Engineer: The starting design is a nanobody against the bacterial protein HhA, with each chain numbered sequentially rather than by an antibody scheme.

Target: MIHLFSAGIKMAKTKQEWLYQLRRCSSVNTLEKIIHKNRDSLLNSERESFNSAADHRLAELITGKLYDRIPKEIWKYVR

Starting nanobody: QVQLVESGGGLVQAGDSLRLACAASGIDSSRYSMGWFRQAPGKEREYIARISRSGAETYYADSVKGRYTISRDNAKNTAYLQMNSLKPEDTANYYCAAKRRFFTSTSESGYRYWGQGTQVTVSS

Predicted complex (target, then binder):
């Protein structure tokens, strides 16, 4: 493992990796702070994955349930 | 009952500025992303801007970038659209809208609450 080299290089996360991280949030206010904190550090290749994960986590926080995929009817409720 | 009420529209000349306001009641607007859309006669409704819940992030359509500024005052439950360097092609009915999702499309179908609109007319 290359300690100093990995500290300076960011690896792109998938939607599932972002969602796993975002599930540590327990409130919408905290989720929004995390979104703002990551705004400028996201790789262009991961913006769609991050955005999808953030909205997914929002739906989970609002409904109080975890989902592998947010159902269409839940998106209509949350929007 | 939720209401979004736009104000500040009117008749102005090309090159003028206007400030639109969108006052919310029946919701805490600080829990919503706020957006502005416009519809010119005979055209489809066009997304123009949105602002995150906290106001920390803003997004603009290319057609208004550099001329329009979206802002919000959560203590007043109000969002604003500052429009500078107005052109006749900016003539439209302007609508504010609110949604919970952070990053859904610019499509109007992603917005839950809508105002009734305020007319902006820019003469040459």

How does it sit?

Analyst: Every structure and binding effect here is a computer prediction, not a measurement. The nanobody meets a mostly helical surface. In CDR2, R53 forms a salt bridge with target E32, and E57 rests against target R39. In CDR3, F102 and F103 cover a hydrophobic patch around target I35, R101 pairs with target D55, and R100 lies against the target's C-terminal V78 and R79.

Engineer: What does F103Y do in CDR3?

Analyst: It is predicted to impair binding. Tyrosine keeps the backbone hydrogen bond to target D55 but loses phenylalanine's packing on target I35, N51 and A54, and binder R53 loses its salt bridge. The added hydroxyl may fit poorly here.

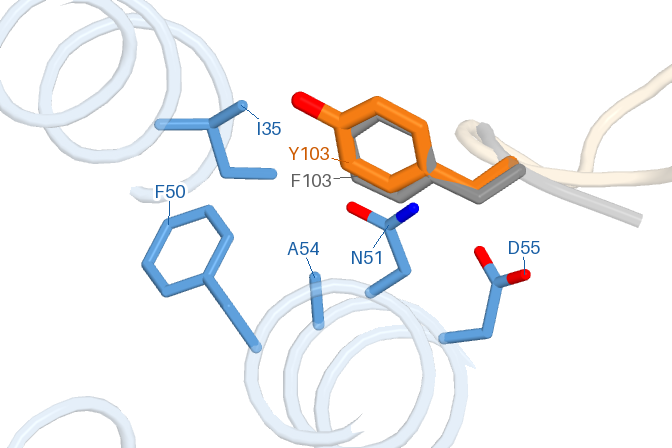
F103Y beside target I35, N51, A54 and D55, with the old side chain gray, the new one orange and target residues blue. Dashes in these pictures mark polar contacts in a single prediction; the text follows the consensus of the predictions, so the two can differ.

Engineer: And S54F+F103D+S109E?

Analyst: Binding is predicted to be greatly impaired, with no reliable pose. Aspartate replaces a ring on the hydrophobic patch and brings negative charge near target D55, a plausible cost, though the other changes could contribute.

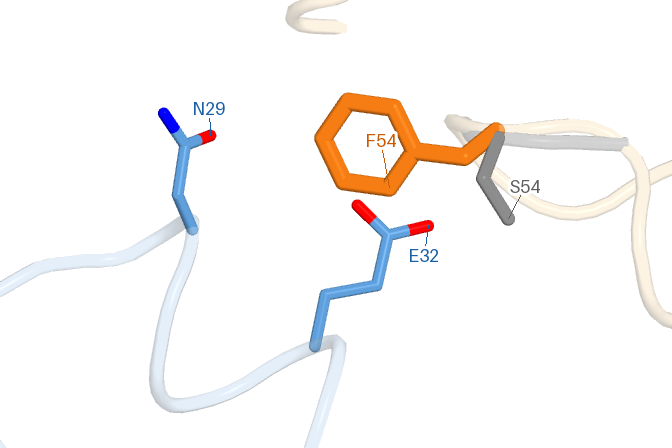
S54F near target N29 and E32, overlaid on the earlier pose.

Engineer: How about R101K+Y111D+R112I, all in CDR3?

Analyst: These are predicted to impair binding severely, and the complex cannot be placed with confidence. Lysine keeps R101's charge but may not reproduce its pairing with target D55. The other two changes alter residues beside target R79.

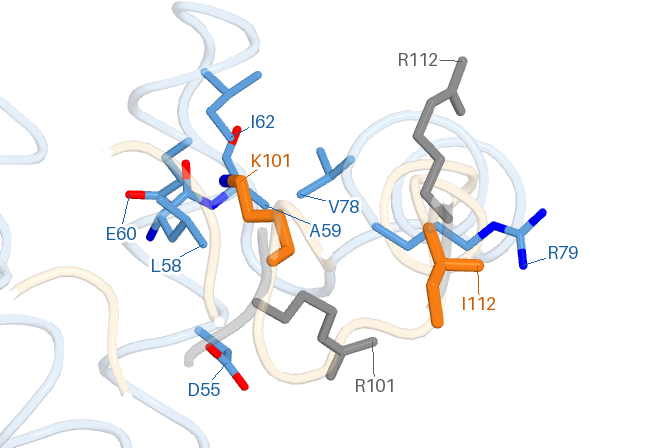
R101K and R112I around target D55, L58 and R79, overlaid on the earlier pose.

Engineer: What comes of E57M+K99E+R101I?

Analyst: A large predicted impairment, without a dependable pose. Isoleucine cannot make R101's salt bridge to target D55, but this round cannot separate that from losing E57 or reversing K99's charge.

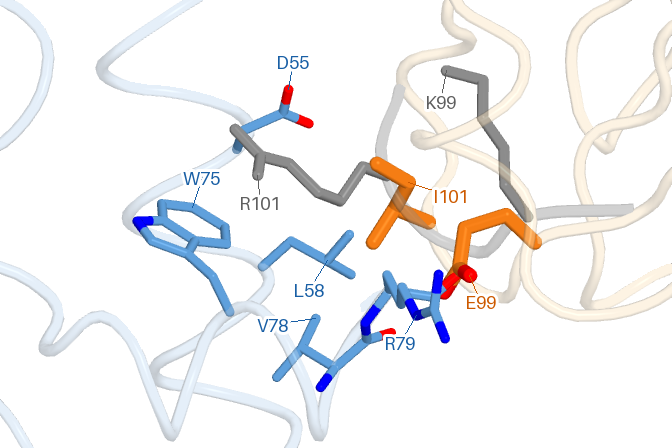
R101I and K99E around target D55, W75 and R79, overlaid on the earlier pose.

Engineer: And S54G+E57Q+T104R?

Analyst: They are predicted to impair binding sharply, leaving the placement uncertain. S54 and T104 bond to target E32 and D55 through the backbone, so the changes may disturb loop shape. Glutamine also removes a negative charge beside target R39.

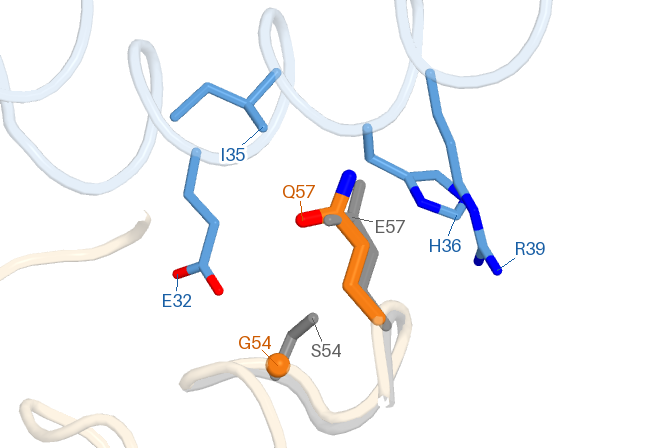
E57Q and S54G near target E32, H36 and R39, overlaid on the earlier pose.

Engineer: What about E57Y+R100W+F103N?

Analyst: This combination is predicted to improve binding and becomes the working design. The pose shifts. Y57 lies on target E32, K33 and H36, where E57 touched target R39. W100 spreads across target D55, L58, W75, V78 and R79 and hydrogen-bonds to the V78 backbone, while N103 only grazes target N51. Binder R53 loses its salt bridge, but binder S52 and S54 gain hydrogen bonds to target E32, and Y59 to target H36. The broad new rings plausibly help, though no change is isolated.

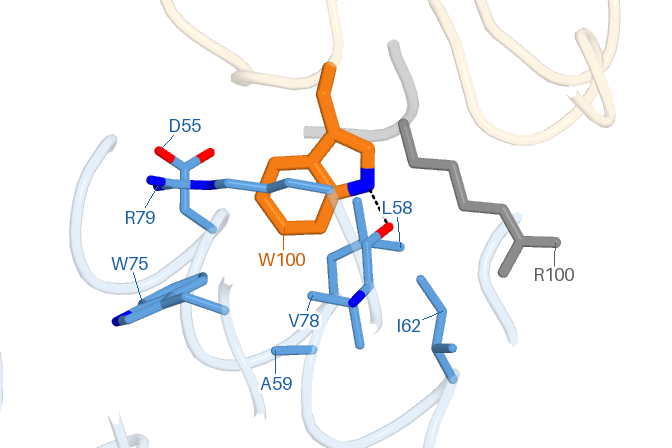
R100W among target D55, L58, W75, V78 and R79.

Engineer: From there, what does S52G+R112K+Y113A do?

Analyst: It is predicted to impair binding heavily, and no convincing pose emerges. Glycine removes the hydroxyl that binder S52 offers target E32. That may matter, since R112 and Y113 only brush target R79.

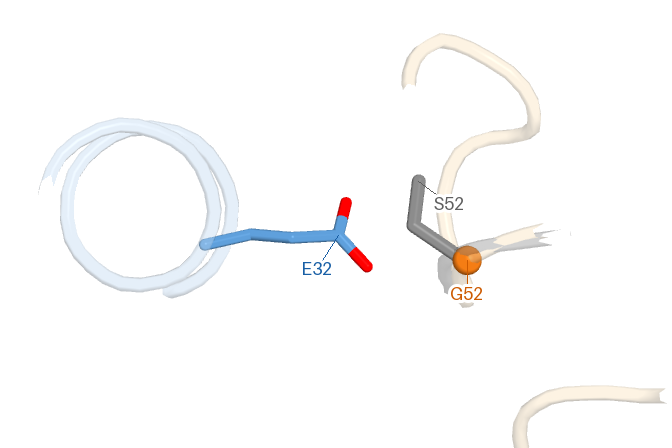
S52G beside target E32.

Engineer: And Y32W+Y57S, in CDR1 and CDR2?

Analyst: Predicted binding is greatly impaired, with no trustworthy placement. Serine is too small to replace Y57's cover of target E32, K33 and H36. Binder Y32 hardly meets the target, though a bulkier ring could disturb its loop.

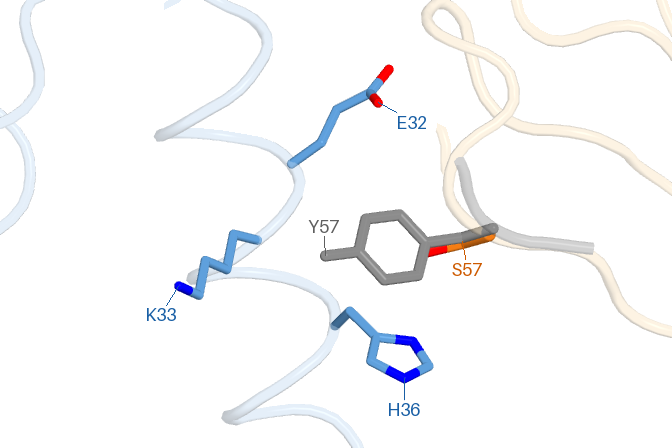
Y57S near target E32, K33 and H36, overlaid on the earlier pose.

Engineer: What happens with R53K in CDR2?

Analyst: Lysine is predicted to improve binding, so it joins the working design. Like arginine, it packs on target L58 and bonds through its backbone to target E32. Local contacts do not explain the gain, although binder R31 adds a hydrogen bond to the backbone of target Y77.

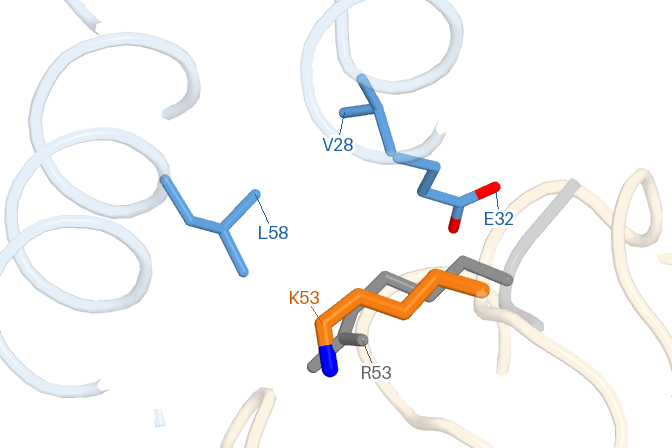
R53K near target V28, E32 and L58.

Engineer: How does Y57M+W100L+R101A fare?

Analyst: It is predicted to impair binding severely and gives no reliable pose. Both recently added rings go, along with R101's salt bridges to target E48 and D55. Any of these losses could be responsible.

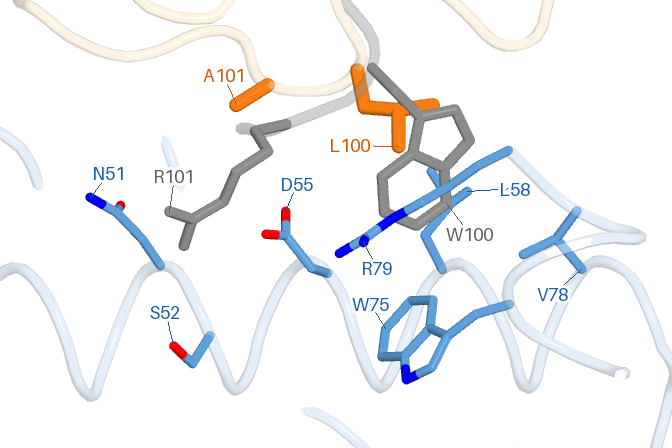
W100L and R101A around target D55, L58, W75 and R79, overlaid on the earlier pose.

Engineer: And S52L+G55T in CDR2?

Analyst: The pair is predicted to impair binding greatly. Threonine adds packing and hydrogen bonds at target E32, where glycine had no steady contact. However, binder residues 52 and 54 lose side-chain bonds to that glutamate, and binder R31 loses its bond to target Y77. The bulkier loop seems to trade away a better arrangement.

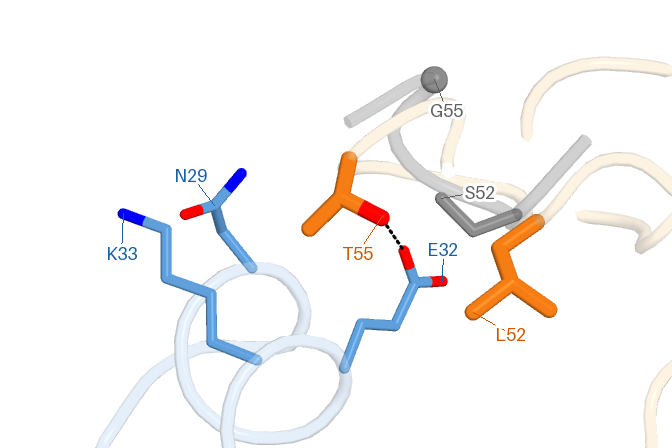
G55T and S52L near target N29, E32 and K33.

Engineer: What about R31Y+A56L?

Analyst: The prediction is strongly impaired binding. In CDR1, tyrosine packs on target V28 and I62 but gives up arginine's hydrogen bonds to the backbone of target Y77 and V78. L56 reaches target K33, while Y57 loses that contact and Y59 loses its packing. The new hydrophobic contacts apparently do not compensate.

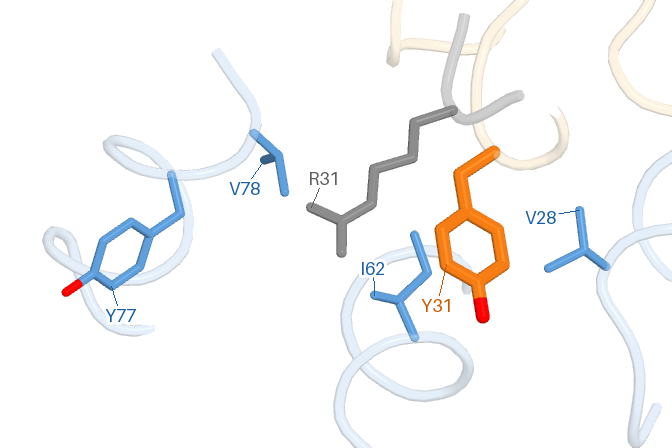
R31Y near target V28, I62, Y77 and V78.

Engineer: And A56R by itself?

Analyst: That is predicted to impair binding. Alanine grazes target E32, whereas arginine only brushes target N29 and forms no salt bridge. Binder R31 also loses its bond to target Y77. A nearby acid does not guarantee that an added positive charge finds a partner.

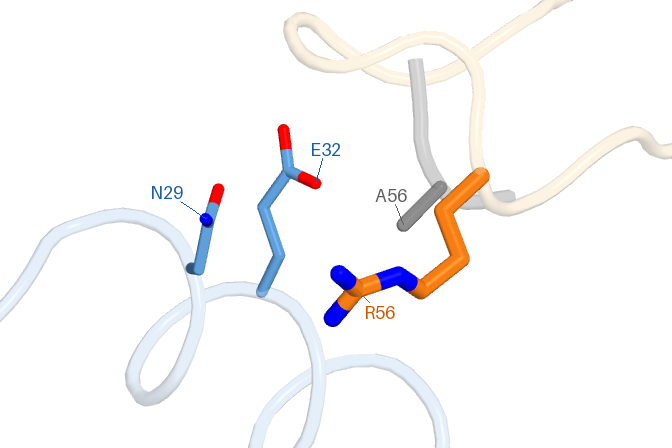
A56R near target N29 and E32.

Engineer: What does F102L+R112D do in CDR3?

Analyst: Binding is predicted to improve, and both changes enter the working design. Leucine keeps phenylalanine's contacts with target L31, I35, A54 and L58, so this patch does not appear to require a ring. R112 had no steady contact, but D112 forms a salt bridge with target R79. That charge match is a plausible source of the gain, though leucine may contribute.

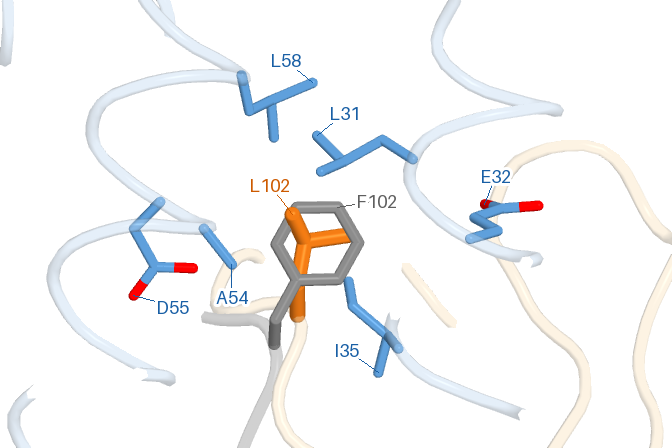
F102L among target L31, I35, A54, D55 and L58.

Engineer: How about Y59Q+W100Y+N103Q?

Analyst: Together they are predicted to impair binding badly, with no dependable pose. Glutamine removes the ring lying on target H36 and R39, tyrosine offers less surface than W100, and Q103 lengthens the side chain beside target N51. Their effects cannot be separated.

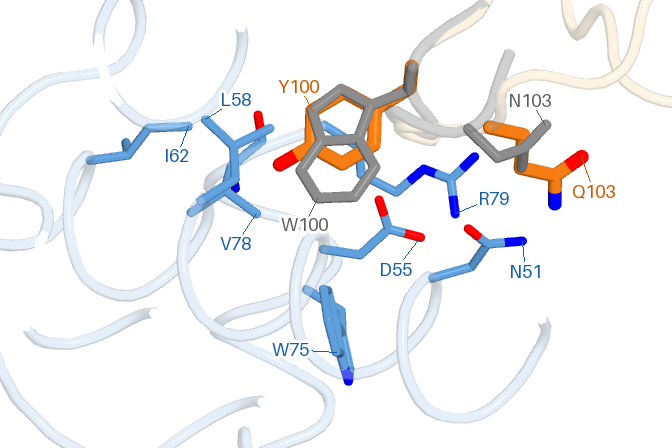
W100Y and N103Q around target N51, L58, W75 and V78, overlaid on the earlier pose.

Engineer: And K53G?

Analyst: This single change is predicted to impair binding greatly, and the pose becomes uncertain. Glycine has no side chain to rest on target L58, and its flexibility may loosen the backbone that bonds to target E32.

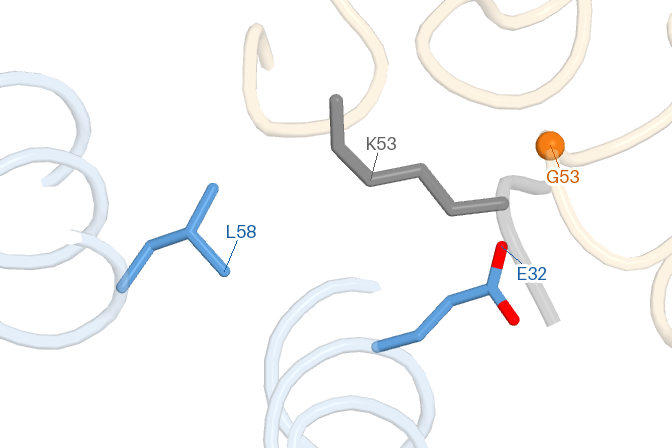
K53G near target E32 and L58.

Engineer: What about A56G?

Analyst: Predicted binding is essentially unchanged, and the working design keeps alanine. Both residues only skim target N29 and E32, so the methyl group seems to add little.

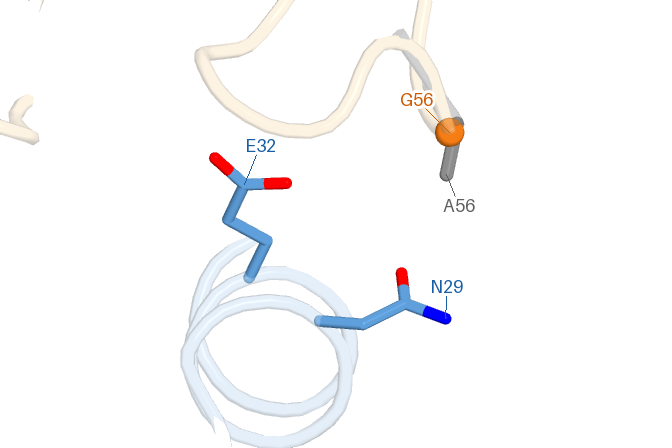
A56G near target N29 and E32.

Engineer: And Y57I?

Analyst: Isoleucine is predicted to impair binding sharply. It still touches target K33 and H36 but no longer packs on target E32. Farther away, W100 loses its packing on target V78, and D112 its salt bridge. Tyrosine's long, flat side chain may help seat the whole nanobody.

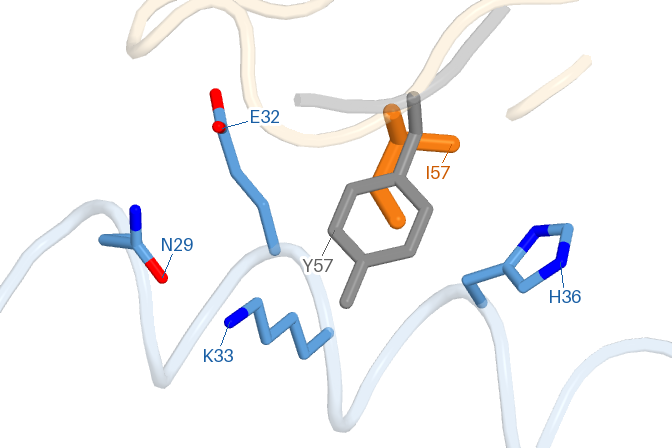
Y57I near target E32, K33 and H36.

Engineer: What comes of W100R+N103Y+T104V?

Analyst: They are predicted to impair binding greatly. R100 bonds to the backbone of target K76 and R79 but abandons tryptophan's packing on target D55, L58 and W75. Y103 still just packs on target N51, V104 picks up target R39, and binder R101 sits near the like charge of target R79. Lost tryptophan packing is a likely contributor, though it is not isolated.

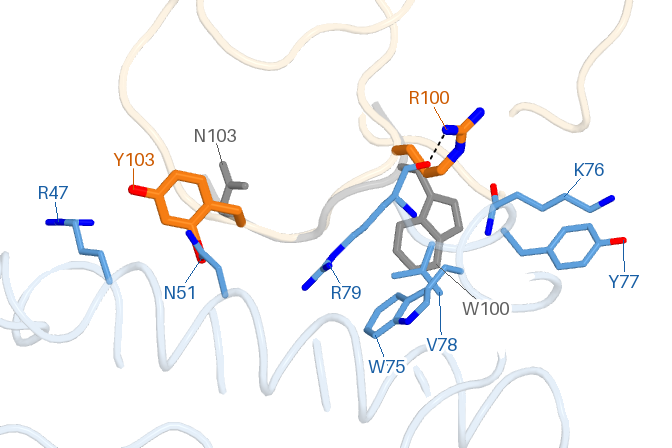
W100R and N103Y around target N51, W75, V78 and R79.

Engineer: Which design comes out best overall?

Analyst: The one carrying R53K+E57Y+R100W+F102L+F103N+R112D. It has a confidently modelled interface and is predicted to bind far better than the start.

Final nanobody: QVQLVESGGGLVQAGDSLRLACAASGIDSSRYSMGWFRQAPGKEREYIARISKSGAYTYYADSVKGRYTISRDNAKNTAYLQMNSLKPEDTANYYCAAKWRLNTSTSESGYDYWGQGTQVTVSS

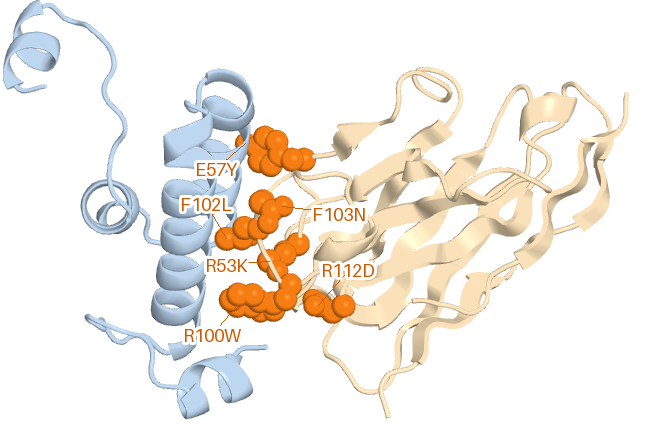
The final complex, with the target pale blue, the binder pale orange and side chains that differ from the start as orange spheres.

Engineer: So what does this target want from a binder?

Analyst: The predictions favor a hydrophobic center surrounded by matched polar partners. In CDR3, that means W100 across target L58, W75 and V78, and L102 on the patch around target I35. Beside them, R101 pairs with target E48 and D55, and D112 with target R79, while CDR1's R31 bonds to the backbone of the target's tail. In CDR2, they favor small hydroxyl side chains at 52 and 54 for target E32, lysine at 53 against target L58, and tyrosines at 57 and 59 around target H36.

They disfavor glycine at binder position 53, isoleucine at 57 and arginine at 56, each tested alone. Evidence from combined changes is less direct, but it argues against replacing W100, R101 or R31, or adding bulk at binder positions 52, 54 and 55.